Student: The target is a bacterial Arm DNA-binding domain-containing protein.

Target sequence: MRSTFKVLFYLKRNKKKTQSAVPVMGRITVNGTISQFSAKLTGPERLWEVRGGRAKGRSLEADRINRHLDDIRSQLDRHYRDIRDRES

Starting minibinder: QREKRIRRLFKEYEKLGGPVAILAFLHILQNYSKKEVEELLEKIKDETPKEDYKQYKEIYNEYLKKKQ

Tutor: All structures and binding effects here are computational estimates that experiments would have to confirm.

Student: Good or bad for binding: L23→M/A24→F in the binder?

Tutor: Bad, by prediction, so the starting design stays. Both positions lie in helix 2. M23 keeps leucine's contacts with target F5, L76, H79 and Y80 and adds target I28, while F24 rests against target I83, which alanine only grazes. However, binder Y13 and Q30 lose hydrogen bonds to the target. The extra bulk may disturb the fit nearby.

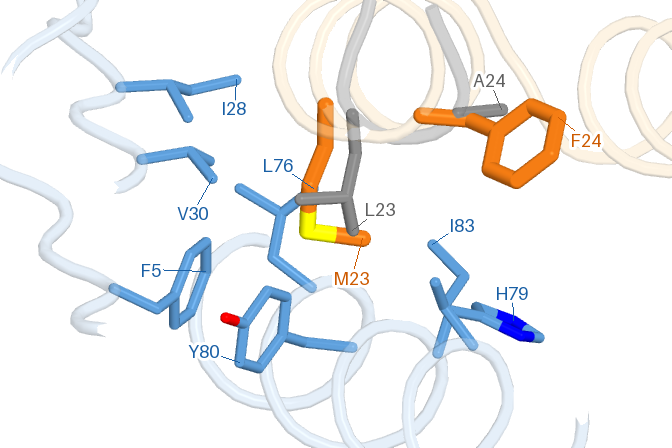
L23→M/A24→F near target F5, L76, Y80 and I83, with old side chains gray, new ones orange and target residues blue. Only one of the repeated predictions is pictured each time, with dashes for its possible hydrogen bonds; only those that persist from model to model count as bonds in the text.

Student: How would L16→A/L23→S change the interaction with the target?

Tutor: It would weaken it greatly, the predictions say, and the pair is dropped. Binder L16, in helix 1, lies against target H79, which alanine no longer holds. S23 only brushes the patch that leucine covers. Small side chains probably leave too much of this largely hydrophobic surface unfilled.

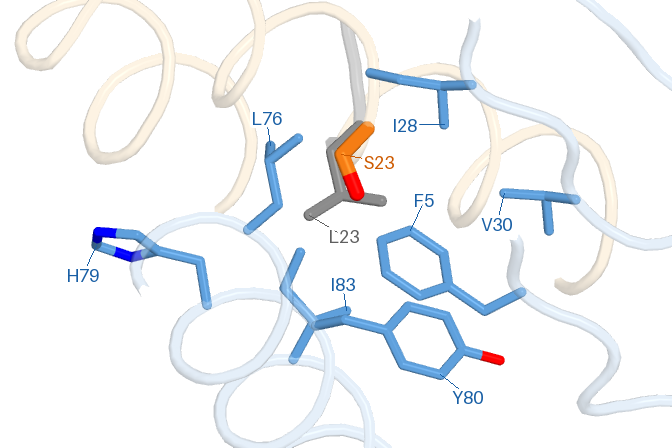
L23→S beside target F5, L76, H79 and Y80.

Student: Does L26→M/H27→V strengthen binding to the target?

Tutor: Yes, predicted binding improves, making this the best design so far. In helix 2, L26 touches target V30 and T33, whereas the longer, flexible methionine also reaches target I28, T29, I34 and S35. V27 gives up histidine's hydrogen bond to target E87, but keeps target I83 and adds Y80. Broader nonpolar packing plausibly outweighs the lost bond, though either substitution could be responsible.

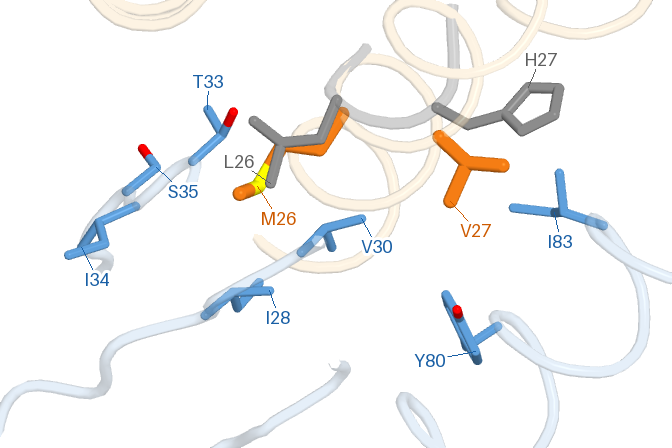
L26→M/H27→V among target I28, V30, T33, S35, Y80 and I83.

Student: Is Y13→R/L23→F good or bad for binding?

Tutor: Very bad, as modelled, and neither is kept. Binder Y13, in helix 1, sits against target H79 and I83 and hydrogen-bonds to D82 and R86. Arginine makes no lasting contact, perhaps repelled by R86, and the salt bridges from binder R5 to target E87 and binder E12 to target R86 disappear. F23 still occupies the hydrophobic patch, so its share of the damage is unclear.

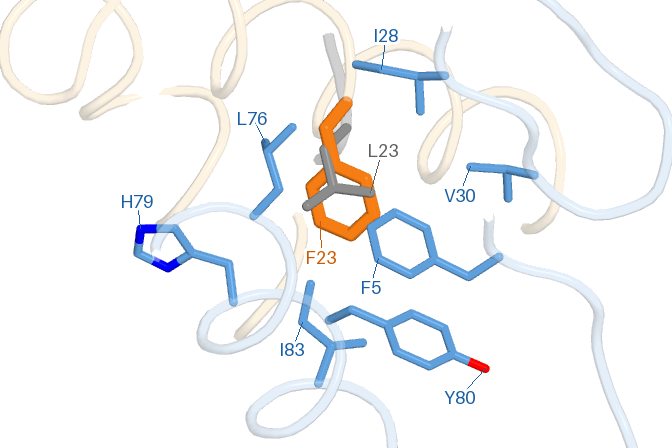
L23→F with target F5, V30, L76, H79, Y80 and I83.

Student: What would R5→S/L23→K do to the interaction?

Tutor: It would be expected to weaken it sharply, so both are discarded. Serine in helix 1 loses arginine's salt bridge to target E87 and its hydrogen bond to the target R86 backbone. K23 bonds to the backbone of target L76 but lets go of target I28 and H79. Placing a charge among hydrophobic side chains is probably costly too.

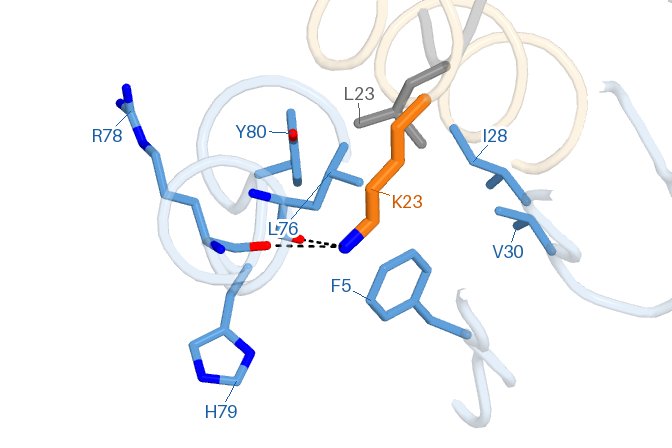
L23→K near target F5, L76, H79 and Y80.

Student: Does N31→H/E62→Q make the binder hold more tightly?

Tutor: Yes, in the predictions, and this becomes the best design so far. Binder N31, in helix 2, hardly reaches target E87, while histidine leans on it and hydrogen-bonds to its backbone. In helix 4, E62 has no stable contact, but neutral glutamine meets target T33 and bonds to the I34 backbone. Both new contacts may help, even though binder K66 loses its bond to target G32.

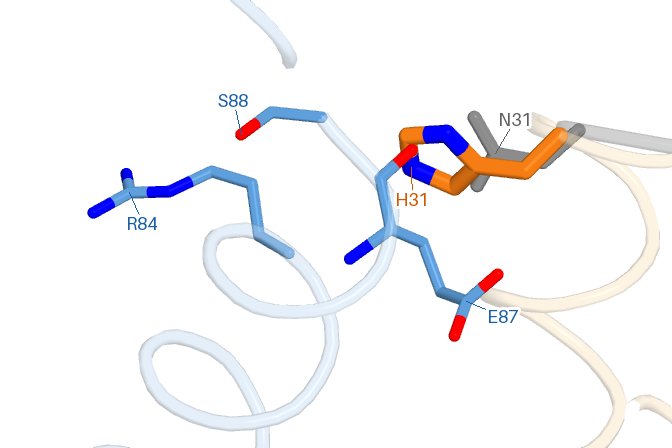
N31→H beside target R84, E87 and S88.

Student: Good or bad for binding: I22→L/L29→D?

Tutor: Very bad, by prediction, and the pair is set aside. Both original residues are in helix 2 and only skim the target, I22 near its I28 and F37, and L29 near its T33. The variant has no reliably modelled binding arrangement, so contacts cannot explain the result. Aspartate is a poor helix former and might unsettle the binder itself.

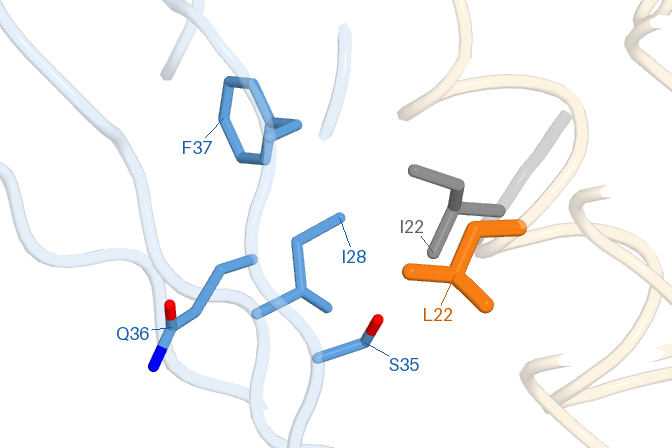
I22→L with target I28, S35, Q36 and F37.

Student: How would R5→S/Q30→K affect the interaction?

Tutor: It would weaken it, according to the calculations, so neither carries forward. S5 again gives up the links to target R86 and E87. Binder Q30, in helix 2, touches target V30 and hydrogen-bonds to target N31, whereas lysine only grazes target R2, S3 and N31. Losing polar anchors at both positions is a likely cause.

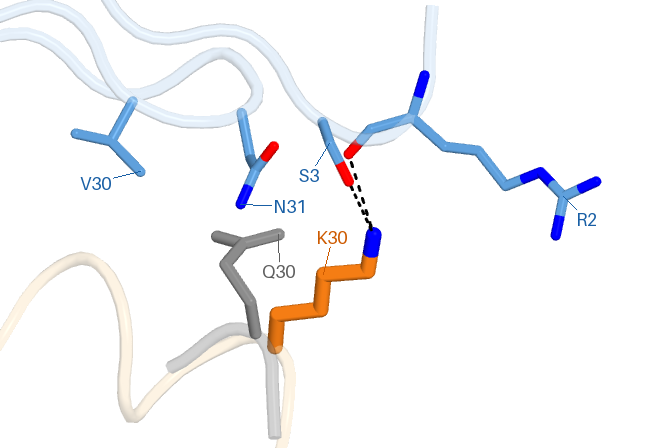
Q30→K near target R2, S3, V30 and N31.

Student: Does Y32→W strengthen binding?

Tutor: No, predicted binding gets much weaker, and tyrosine stays. From the loop after helix 2, binder Y32 both hydrogen-bonds to target E87 and lies against it. Tryptophan keeps a hydrogen bond but loses the packing, while binder R5 and E12 lose their links to target R86. This substitution comes alone, so the effect belongs to it. The larger ring may displace helix 1 from the target.

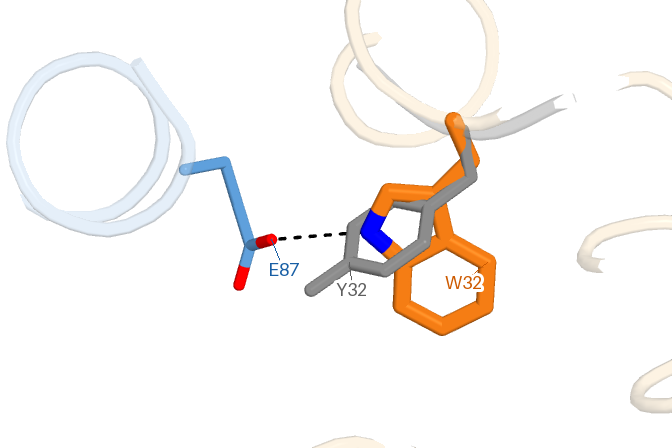
Y32→W beside target E87.

Student: Is P19→E/M26→L good or bad?

Tutor: Neither, as predicted binding is about the same, and the best design so far stands. In helix 2, E19 touches target F37 and L76 just as proline does. L26 keeps target I28, V30 and T33 but loses T29 and I34. Methionine's extra reach therefore seems dispensable here, unless glutamate compensates for it.

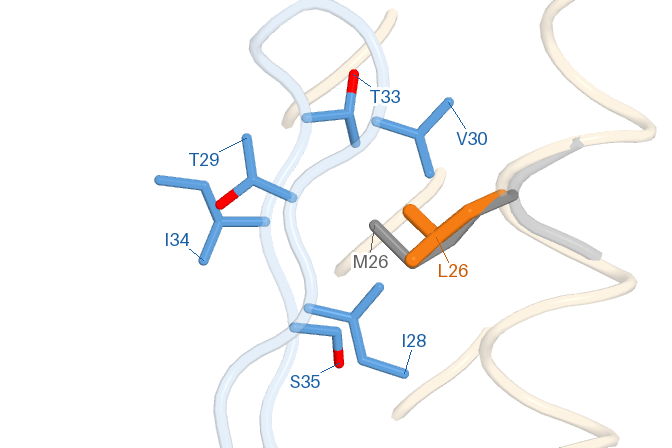
M26→L with target I28, T29, V30, T33 and I34.

Student: How would I28→L in the binder change the interaction?

Tutor: It would strengthen it, by prediction, giving a new best design so far. Isoleucine at this helix 2 position has no persistent target contact, but leucine settles against target I83 and E87. Binder V27 also gains target V30, although binder H31 loses its backbone bond to target E87. Leucine branches farther from the backbone and suits helices better, which may account for the gain.

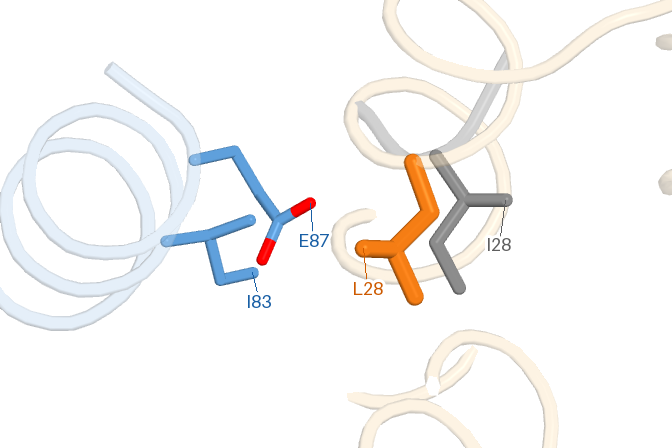
Binder I28→L next to target I83 and E87.

Student: Does E12→Q/L23→S improve binding?

Tutor: No, computed binding gets weaker, so both are rejected. In helix 1, neutral Q12 cannot form glutamate's salt bridge with target R86, and binder Y13 loses its bond to that arginine too. S23 keeps only target I28, leaving F5, L76, H79 and Y80. Lost charge pairing and lost hydrophobic cover could each contribute.

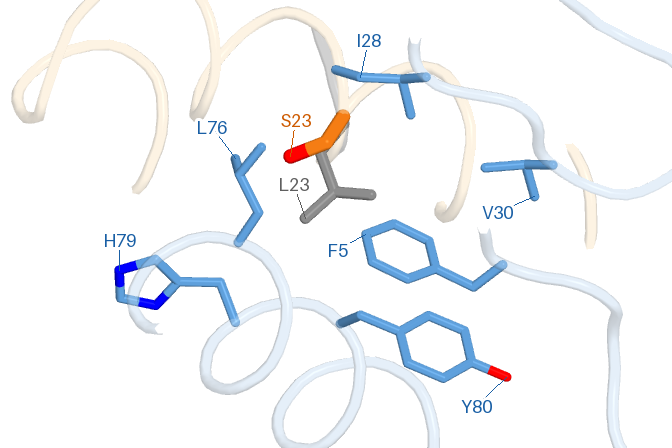
L23→S among target F5, I28, L76, H79 and Y80.

Student: Good or bad for binding: Q62→D/K66→S?

Tutor: Neither good nor bad in the predictions, and they are not adopted. These shorter helix 4 side chains lose their hold on the target, position 62 on T33 and the I34 backbone, and position 66 on G32. That edge of the interface apparently contributes little. It also hints that H31 matters more than Q62 in their earlier joint gain.

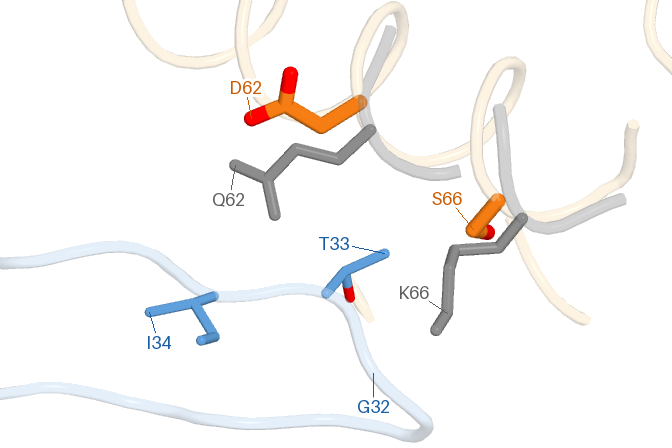
Q62→D/K66→S near target G32, T33 and I34.

Student: What would Y13→D/I59→T do to the interaction?

Tutor: It would weaken it severely, as modelled, so neither is retained. D13 loses all of tyrosine's steady contacts, and binder E12 and L16 come away from target R86 and H79. In helix 4, the smaller T59 scarcely reaches target T33 and S35, where isoleucine rests. The helix 1 losses resemble those in the R13 variant, suggesting that either charge suits position 13 poorly.

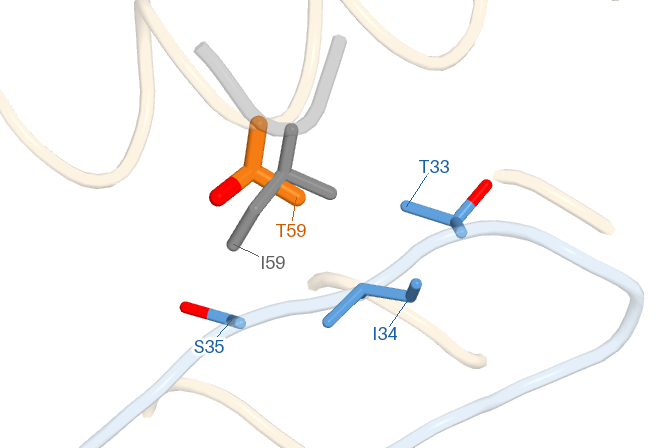
I59→T beside target T33, I34 and S35.

Student: Does Y13→M/P19→F strengthen binding?

Tutor: No, predicted binding stays about the same, and the best design so far is unchanged. M13 loses target H79 and the hydrogen bonds to D82 and R86, but stays on target I83. F19 adds target I72 and Q75 to proline's contacts. Nonpolar contact with I83 may be what position 13 chiefly supplies, or phenylalanine may be offsetting a loss.

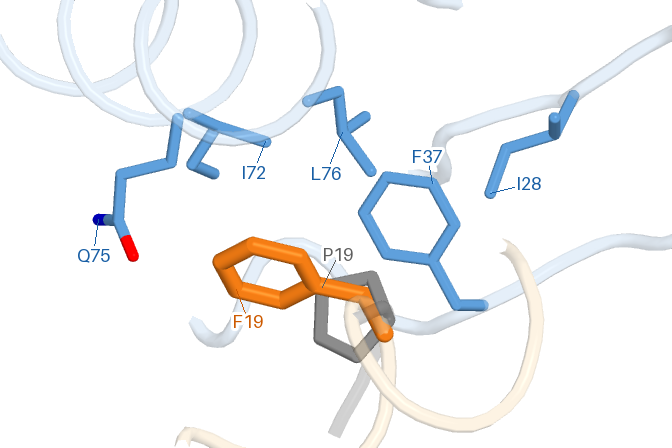
P19→F with target F37, I72, Q75 and L76.

Student: Would I22→V/H31→Y be good or bad?

Tutor: Neither, by the computed estimate, so they are left out. The shorter V22 only brushes target I28, which isoleucine contacts in this design. Y31 lies against target E87 as histidine does. Either ring appears to serve at position 31, and the slight trimming at position 22 seems tolerated.

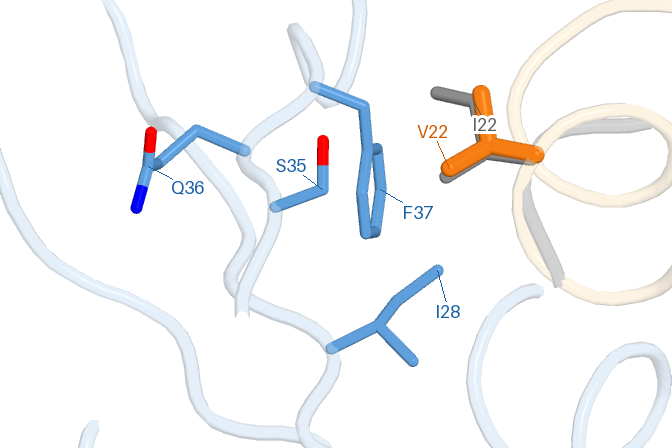
I22→V near target I28, S35, Q36 and F37.

Student: How would L16→F/L28→V change the interaction?

Tutor: It would be predicted to weaken it, and both leucines stay. F16 still touches target H79, but binder V28 loses target I83 and E87, and binder V27 loses target V30. Valine, like the original isoleucine, branches close to the backbone and makes no stable contact here. That points to position 28, although F16 may also play a part.

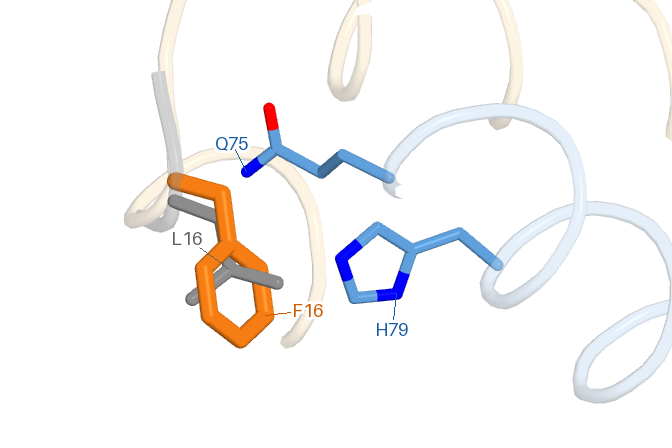
L16→F beside target Q75 and H79.

Student: Which design is best overall?

Tutor: The one carrying L26→M/H27→V/I28→L/N31→H/E62→Q. Its predicted binding is far better than the starting design's, and its interface is modelled with confidence.

Final sequence: QREKRIRRLFKEYEKLGGPVAILAFMVLLQHYSKKEVEELLEKIKDETPKEDYKQYKEIYNQYLKKKQ

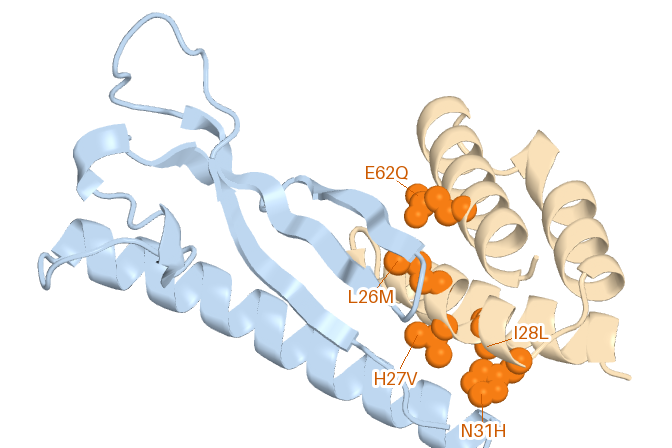
The final complex, with the target pale blue, the binder pale orange and side chains that differ from the start as orange spheres.

Student: What does this target want from a binder?

Tutor: The predictions favor a hydrophobic face on helix 2. Binder L23 covers target F5, I28, L76, H79 and Y80, and every variant replacing it fares worse, though always alongside another substitution. Around it, they favor methionine or leucine at binder position 26, valine at 27 and especially leucine at 28, reaching target I83 and E87.

They also favor complementary partners for target R86 and E87: binder E12 and R5 for salt bridges, Y32 for a hydrogen bond with packing, and a ring at position 31. Binder Q30 supplies a bond to target N31, while position 13 suits a large, uncharged side chain against target I83. Binder positions 19, 62 and 66 look more forgiving.

The predictions argue against tryptophan at binder position 32 and, less certainly because these changes come in pairs, against charge at 13, 23 or 29, serine at 5 or 23, and valine at 28.